# Fitting a nanobody to 4-carboxymuconolactone decarboxylase

A surface made of helices and short loops poses an awkward chemical problem. At this site on bacterial 4-carboxymuconolactone decarboxylase, acidic and basic side chains lie among hydrophobic ones and stretches of exposed backbone. A binder has to accommodate all of them, replacing the hydrogen bonds to water that polar groups lose on burial.

Target sequence: MSDVTERGLKFFAEIMGDERAEQMRQGITSDGFGAAIGKLATDYAFGAVWTRDGLERKQRSLVVIGVLIAQRQLLELKNHIRIGLTNGLTVREIEEALIQTLPYVGFPAVASATTAIVEVLREQGLDTTTRTAEERGML

Starting nanobody (VHH): QVQLVESGGGLVQAEGSLRLSCLVSGDIFSVNALGWYRQAPGKQREFVARISGEGDTEYADSVRGRFTISKDNSKKTLYLQMGSLQPEDTAVYYCRLFSFESYWGQGTQVTVSS

In silico complex, binder last:
């Protein structure tokens, strides 16, 4: 495999775990639907972008989280909160990132993102005191 | 393959101290966030402390000021210095290496007698 592909798979293993990285390795060499997209993600997103110098991993996570809040991509936002925690974001830093998006994306987007983020924080045992908008009856 | 092995647990009297250690096999130690969780009998596993690859720390309110998390990259060892221990700190303590599918140790028992 090329150097960029191996760098991407190594990064993926660090973030997602060895089992998922082995599944990705096998998937990108297969003839299955999505194999080429998986290869492009491995090489381009992980091997060429995420592994660049110039921003720390947690800073890169903040940028991605902001984009996903704005795009209303809640499933992928949940994945990137898990990744952000892996990269060292604190609960307070995640909260401040969410707040920072408010002037630019508006309250409905922030409310939806809050629900998704709280679900992940609860799964991770990090926050049991925050109630979502749905739990407060606000959505 | 990443493996985590905790040690340093035991029986201690209230107001005592213990230091837990977690040896992590694998090269991932210095990059990913690491942390400690605990589980008391009949309760859910709860967060205690975590440290980022860059050394930033975060603590549960219940332990802030009493516990200190640290790590030694050369020894691939995560530490938890526990001071001013109280009976409510009695639990099995688990080491965690953060990942999407996180890695966990087997746990070490800490018992604080009154």
């Amino acid at each position: 495999m090329s150097d960029v592909t191996e760098r991407g798979l190594k990064f993926f293993a660090e973030i997602m775990g060895d089992e998922r990285a082995e599944q990705m390795r096998q998937g990108i060499t297969s003839d299955g639907f999505g194999a080429a997209i998986g290869k492009l993600a491995t090489d381009y997103a992980f091997g060429a972008v995420w592994t660049r110098d110039g921003l720390e991993r947690k800073q890169r996570s903040l940028v991605v989280i902001g984009v996903l809040i704005a795009q209303r991509q809640l499933l992928e936002l949940k994945n990137h909160i898990r990744i952000g925690l892996t990269n060292g974001l604190t609960v307070r830093e995640i909260e401040e990132a969410l707040i920072q998006t408010l002037p630019y994306v508006g309250f409905p987007a922030v409310a939806s993102a809050t629900t998704a983020i709280v679900e992940v924080l609860r799964e991770q045992g990090l926050d049991t005191t925050t109630r979502t908008a749905e739990e407060r009856g606000m959505l | 393959q990443v493996q985590l092995v905790e040690s340093g647990g035991g029986l201690v009297q209230a107001e005592g101290s213990l230091r837990l250690s977690c040896l992590v096999s694998g090269d991932i130690f210095s990059v990913n966030a690491l942390g400690w969780y605990r589980q008391a009998p009949g309760k859910q596993r709860e967060f205690v402390a975590r440290i980022s690859g860059e050394g930033d720390t975060e603590y549960a309110d219940s332990v802030r000021g009493r516990f200190t998390i640290s790590k030694d990259n050369s020894k691939k060892t995560l530490y938890l210095q526990m001071g001013s221990l109280q009976p409510e700190d009695t639990a099995v303590y688990y080491c965690r290496l953060f990942s999407f599918e996180s890695y966990w140790g087997q746990g070490t028992q800490v018992t604080v007698s009154s």

Residues are numbered sequentially along each chain, without an antibody numbering scheme. All structures and effects on binding described here were computed, and none was measured. Each round mutated the best design so far and was judged against it.

## Round 1: Glu101→Asp

With Glu101→Asp in CDR3, the predicted complex was tighter. The glutamate had formed a salt bridge with the target's Arg20 but lay near the like charge of its Glu19. The shorter aspartate kept the bridge, added one to the target's Arg82 and no longer crowded Glu19. Pulling the charge back probably placed it better between the arginines. The mutation was kept.

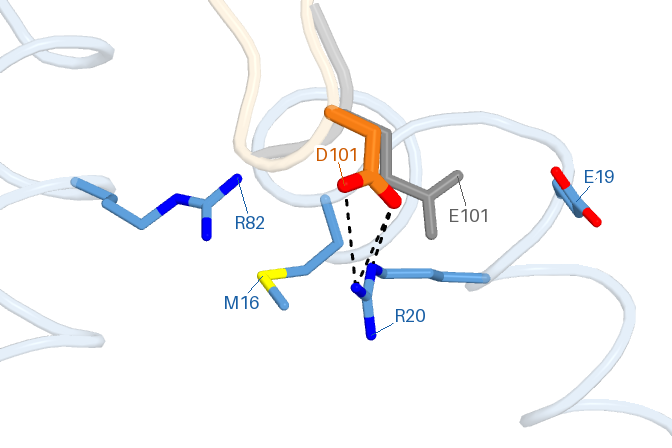
Glu101→Asp beside the target's Glu19, Arg20 and Arg82, with the old side chain in gray, the new one in orange and target residues in blue. Each close-up shows one of several predicted models, with close polar atoms joined by dashes; some don't hold up in repeat predictions, and the text doesn't count them.

## Round 2: Ser99→Thr

For the binder carrying Ser99→Thr, the computed association was favored over the best design so far. This CDR3 serine had hydrogen-bonded to the target's backbone at Ile15 and Gly17. Threonine instead packed against Gly17 and made a backbone hydrogen bond to the target's Thr86. Its branched side chain may have steadied the loop between these parts of the site. Thr99 was carried forward with Asp101.

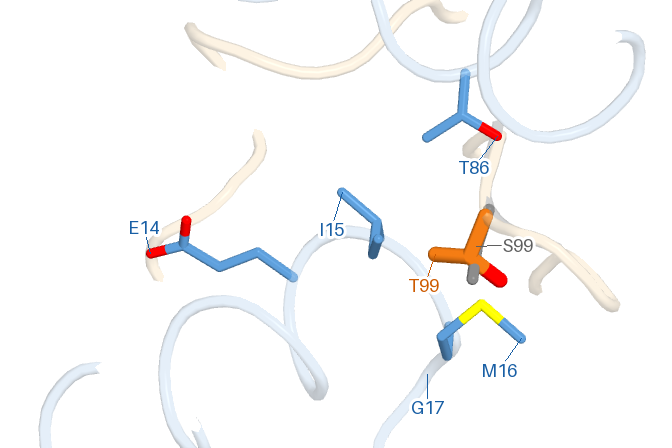
Ser99→Thr with the target's Ile15, Gly17 and Thr86.

## Round 3: Arg96→Gln

Grafting Arg96→Gln onto the best design so far greatly loosened its predicted grip. Both residues at this CDR3 position hydrogen-bonded to the target's Gln124, but other contacts shifted. The binder's Val31 and Tyr37 gained packing, while Thr99, Phe100 and Asp101 lost contacts with the target's Thr86, Ile83 and Arg82, respectively. Arginine may therefore help position the rest of the loop, and it stayed.

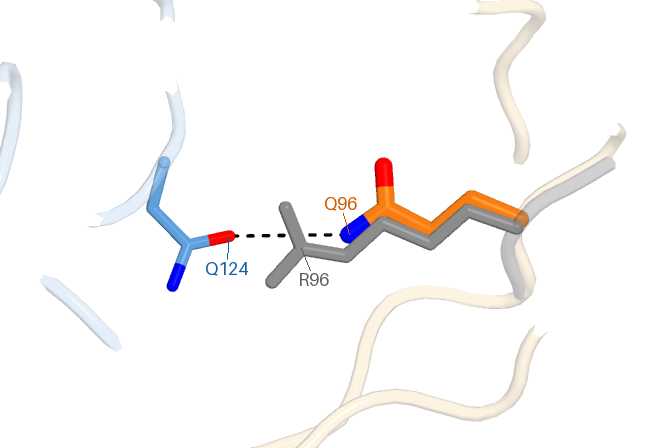
Arg96→Gln with the target's Gln124.

## Round 4: Ile28→Leu, Thr99→Ser, Asp101→Asn and Tyr103→Asn

When Ile28→Leu, Thr99→Ser, Asp101→Asn and Tyr103→Asn were introduced together, the modelled complex was much weaker. In CDR1, leucine packed on the target's Glu14 as isoleucine had. In CDR3, Ser99 only grazed the target, neutral Asn101 lost the salt bridges to Arg20 and Arg82, and Asn103 lacked the tyrosine's contacts with the target's Gly17 and Asp18. The damage appeared to center on CDR3, though no single mutation could be blamed. The set was discarded.

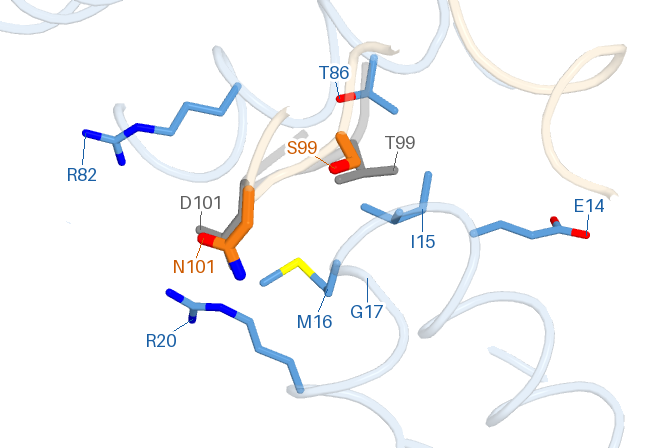
Thr99→Ser and Asp101→Asn with the target's Gly17, Arg20, Arg82 and Thr86.

## Round 5: Arg50→Trp

With Arg50→Trp, the predicted association was strongly disfavored. This CDR2 arginine had packed on the target's Leu85 and hydrogen-bonded to the backbone of Leu85 and Leu89, where a helix gives way to a loop. Tryptophan lay against the target's Gly88, Leu89 and Thr90 without those bonds. Carbonyls at a helix end welcome hydrogen-bond donors, and ring packing was probably poor compensation. Arg50 was retained.

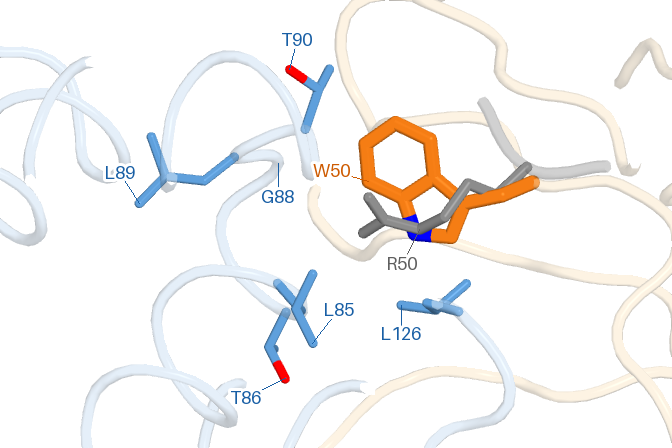
Arg50→Trp with the target's Leu85, Gly88, Leu89 and Thr90.

## Round 6: Ile28→Lys, Asn32→His, Glu58→Phe and Phe98→Tyr

Adding Ile28→Lys, Asn32→His, Glu58→Phe and Phe98→Tyr sharply loosened the computed hold on the target. The binder could no longer be placed reliably, so its new contacts were unknown. Previously, Ile28 and Asn32 in CDR1 had met the target's Glu14, Glu58 in CDR2 had engaged Thr90 and Val91, and Phe98 in CDR3 had rested on Thr86. Any of these changes could have contributed, and none was kept.

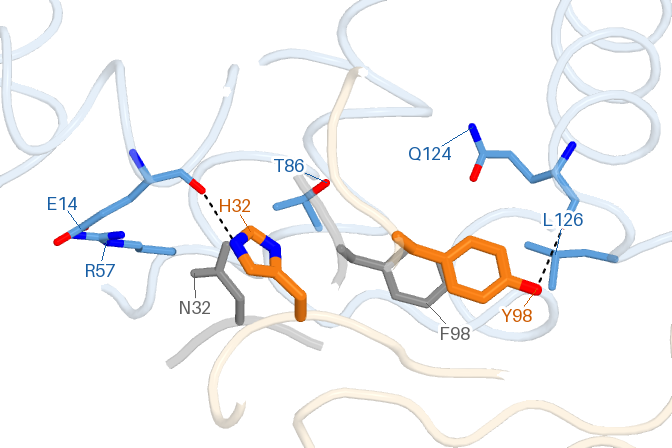
Asn32→His and Phe98→Tyr with the target's Glu14 and Thr86.

## Round 7: Ile28→Val

When Ile28→Val was introduced, the predicted complex was about as tight as before. Both CDR1 side chains packed on the target's Glu14, suggesting that isoleucine's extra carbon contributed little. Ile28 remained for the next round.

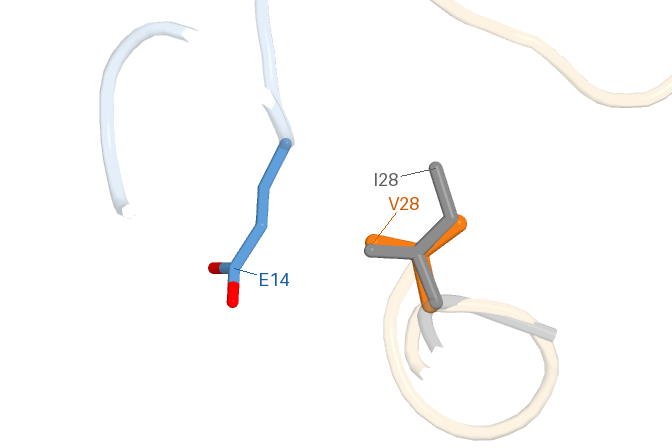
Ile28→Val with the target's Glu14.

## Round 8: Asp56→Gln, Thr99→Pro, Phe100→Tyr and Tyr103→Ile

For the binder carrying Asp56→Gln, Thr99→Pro, Phe100→Tyr and Tyr103→Ile, the modelled association was heavily disfavored. No trustworthy bound arrangement emerged, leaving only chemical guesses. Glutamine removed the CDR2 charge that had paired with the target's Lys58. In CDR3, proline removed a backbone hydrogen-bond donor, Tyr100 added a hydroxyl to a closely packed ring, and Ile103 had no polar group for the target's Asp18. Their effects could not be separated, and all were dropped.

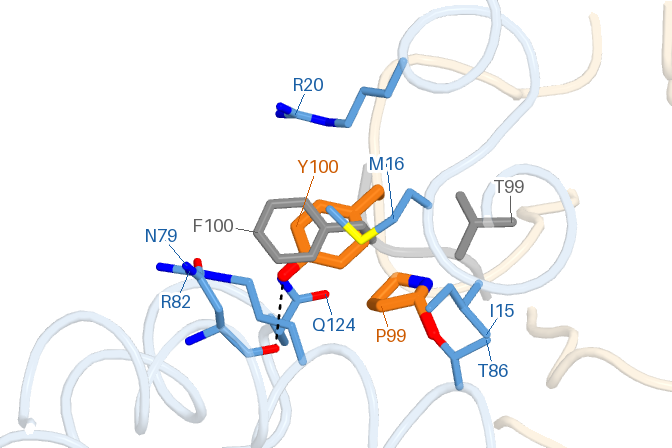
Phe100→Tyr and Thr99→Pro with the target's Ile15, Met16, Arg20, Asn79, Arg82 and Thr86.

## Round 9: Tyr103→Gly

Placing Tyr103→Gly in the best design so far greatly weakened its predicted grip. This CDR3 tyrosine had packed on the target's Gly17 and hydrogen-bonded to Asp18, including its backbone. Glycine made no lasting contact. The binder's Phe100 also lost its backbone hydrogen bond to the target's Arg82, and Asp101 its salt bridge there, suggesting that the tyrosine helped seat its neighbors. It was left in place.

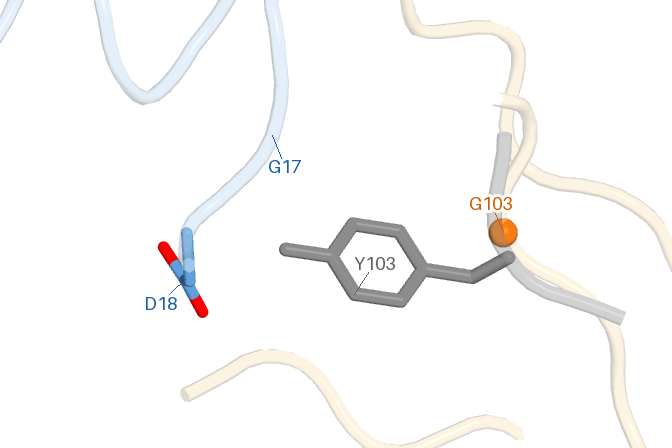
Tyr103→Gly with the target's Gly17 and Asp18.

## Round 10: Phe98→Leu

With Phe98→Leu in CDR3, the computed complex was far weaker. Phenylalanine had packed on the target's Thr86, and leucine touched both Thr86 and Leu85. However, the binder's Arg50 lost its packing on Leu85, and Phe100 and Asp101 lost their polar links to the target's Arg82. The flat ring may support the surrounding interface in a way that a branched chain cannot. Phe98 was kept.

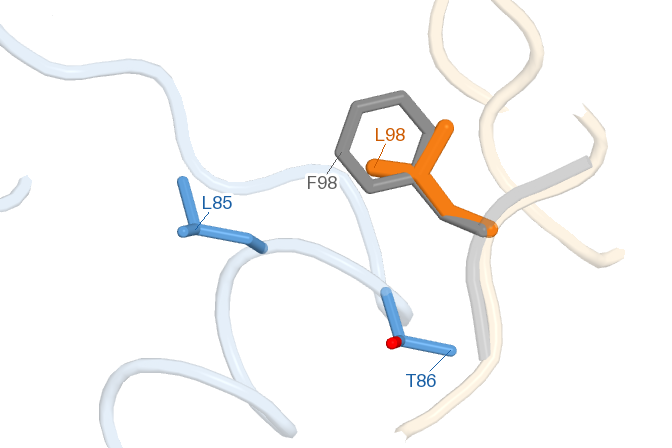
Phe98→Leu with the target's Leu85 and Thr86.

## Round 11: Ala33→Tyr

For the Ala33→Tyr variant, the predicted association was strongly disfavored. Alanine in CDR1 had made a backbone-to-backbone hydrogen bond with the target's Thr86. Tyrosine gave this up and packed on Asn87 and Gly88, while the binder's Arg50 and Ser52 lost contacts in the same region. The bulky ring probably held the backbones apart, and the mutation was rejected.

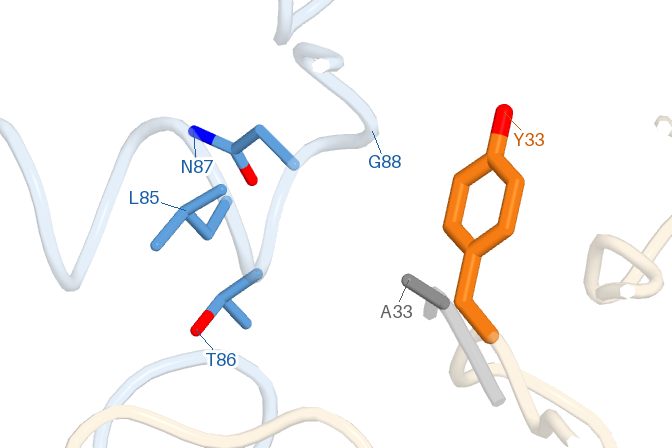
Ala33→Tyr with the target's Thr86, Asn87 and Gly88.

## Round 12: Glu54→Asp

Grafting Glu54→Asp onto the best design so far left its modelled grip essentially unchanged. The CDR2 glutamate had sat near the target's similarly charged Glu56, whereas aspartate formed a salt bridge with the target's Lys58. The contacts did not explain why this brought no gain, although exposed salt bridges often barely repay the cost of shedding water. The mutation was not adopted in this round.

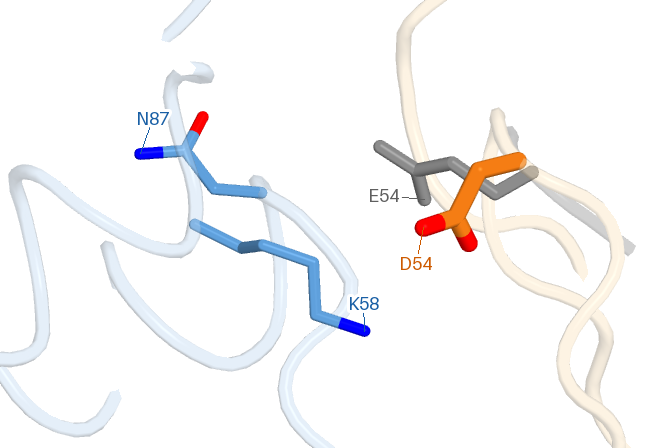
Glu54→Asp with the target's Lys58.

## Round 13: Asp101→Met

When Asp101→Met was introduced, the predicted complex was much weaker. Methionine only brushed the target's Arg20 and could not replace the salt bridges to Arg20 and Arg82. The binder's neighboring Phe100 also lost contacts with both arginines. Together with round 1, this suggested a need for a well-placed negative charge. Asp101 stayed.

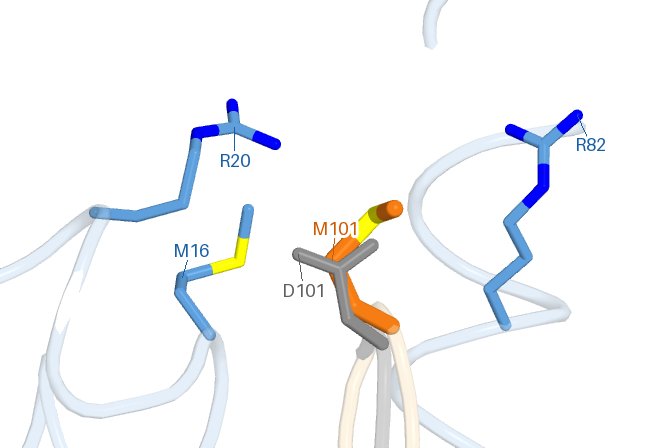
Asp101→Met with the target's Arg20 and Arg82.

## Round 14: Tyr103→Phe

With Tyr103→Phe, the computed association was far less favorable. The ring still packed on the target's Gly17, but the hydrogen bonds to Asp18 disappeared, as did the polar links from the binder's Phe100 and Asp101 to the target's Arg82. Because only a hydroxyl had been removed, that group appeared central to the tyrosine's role. The mutation was discarded.

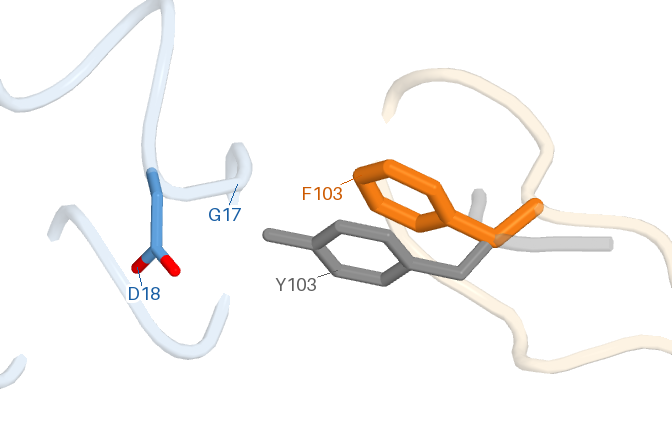
Tyr103→Phe with the target's Gly17 and Asp18.

## Round 15: Tyr103→Leu

Introducing Tyr103→Leu loosened the predicted grip. Leucine made no persistent contact with the target, forfeiting both the Gly17 packing and the Asp18 hydrogen bonds. The penalty was smaller than for glycine or phenylalanine, perhaps because the binder's links to the target's Arg82 survived. Tyrosine was again retained.

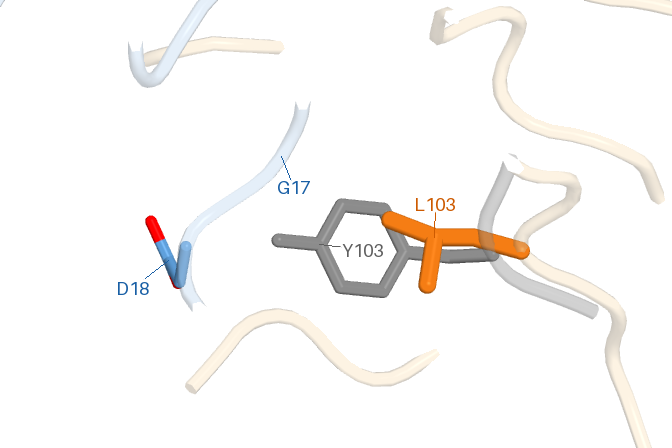
Tyr103→Leu with the target's Gly17 and Asp18.

## Round 16: Phe100→Met

When Phe100→Met was introduced in CDR3, the modelled complex was far weaker. Methionine preserved the backbone bond to the target's Ile15 and the packing on Met16, Asn79, Arg82 and Ile83. It lost the Arg20 packing and the backbone hydrogen bond to Arg82, and the binder's Thr99 and Asp101 lost their bonds to Thr86 and Arg82, respectively. A rigid ring probably filled this space and braced the loop better than a flexible chain. Phe100 remained.

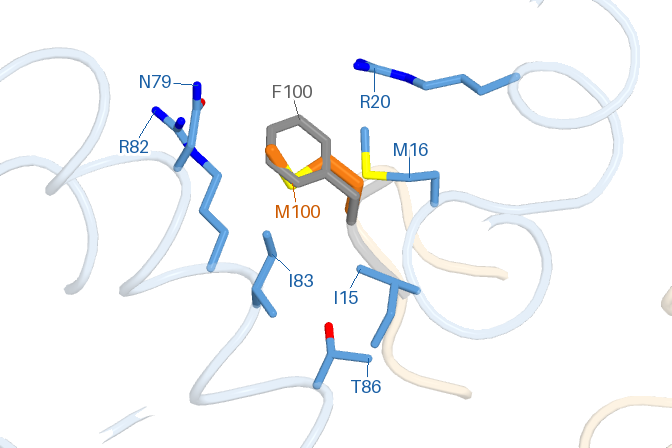
Phe100→Met with the target's Ile15, Met16, Arg20, Asn79, Arg82 and Ile83.

## Round 17: Ile28→Ala, Ser52→Gly, Glu54→Asp and Thr57→Ser

For the binder carrying Ile28→Ala, Ser52→Gly, Glu54→Asp and Thr57→Ser, the predicted association was favored over the best design so far. Ala28 in CDR1 still packed on the target's Glu14. In CDR2, Asp54 formed a salt bridge with the target's Lys58, Gly52 only skimmed Gly88 where serine had packed, and position 57 stayed clear of the target. The binder's Glu58 lost its packing on Val91.

Glu54→Asp alone had made no appreciable difference, so the gain seemed to require at least one other mutation. Smaller side chains may have let CDR2 settle differently, but the contacts gave no clear explanation. The whole set was kept.

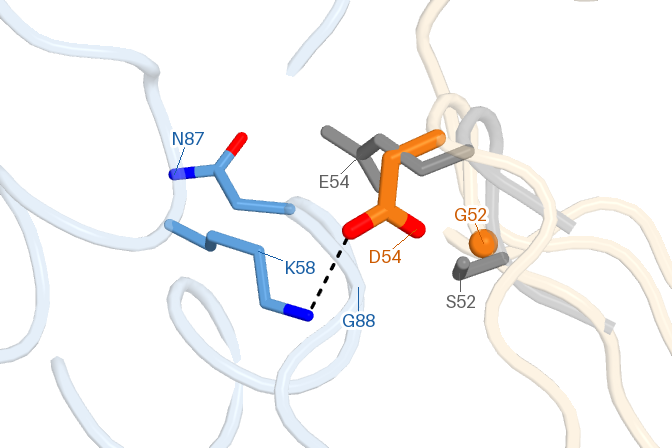
Glu54→Asp and Ser52→Gly with the target's Lys58, Asn87 and Gly88.

## The resulting design

The best design overall came from round 17 and combined Ile28→Ala, Ser52→Gly, Glu54→Asp, Thr57→Ser, Ser99→Thr and Glu101→Asp. It was predicted to bind far better than the starting nanobody, with a confidently modelled interface.

Final sequence: QVQLVESGGGLVQAEGSLRLSCLVSGDAFSVNALGWYRQAPGKQREFVARIGGDGDSEYADSVRGRFTISKDNSKKTLYLQMGSLQPEDTAVYYCRLFTFDSYWGQGTQVTVSS

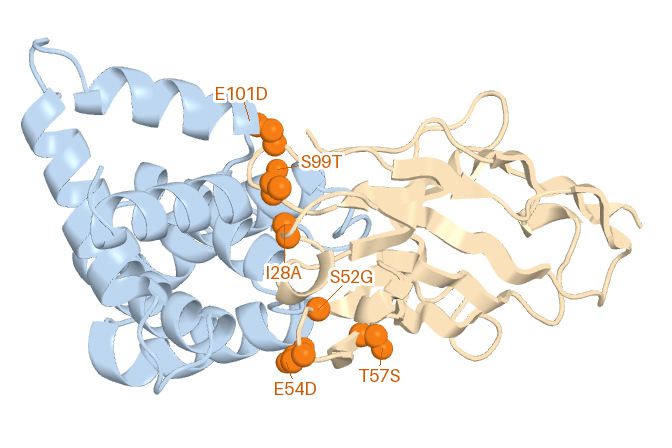
The final complex, with the target in pale blue, the binder in pale orange and side chains that differ from the start as orange spheres.

## What this target wants from a binder

The predictions favor an interface carried largely by CDR3. They call for phenylalanine at binder position 100, packed among the target's Met16, Arg20, Asn79, Arg82 and Ile83, and a short acid at 101 to bridge the arginines. Tyrosine at 103 supplies a hydroxyl for the target's Asp18. Phe98 and Thr99 suit the surface around the target's Thr86, and arginine is preferred over glutamine at 96.

Outside CDR3, the predictions favor a small residue at binder position 33 and arginine at 50, both bonding to the target's backbone near the helix end at Leu85 and Thr86. Position 28 tolerates smaller nonpolar side chains. Aspartates at 54 and 56 can pair with the target's Lys58, though the trimmed CDR2 was favored only as part of a combined change.

The models argue against bulky rings at binder positions 33 and 50, aliphatic replacements for the CDR3 aromatics, and removal of the charge at 101 or the hydroxyl at 103. A substitution that preserves or adds local contacts can still lower predicted affinity, so its effect on neighboring residues deserves equal attention.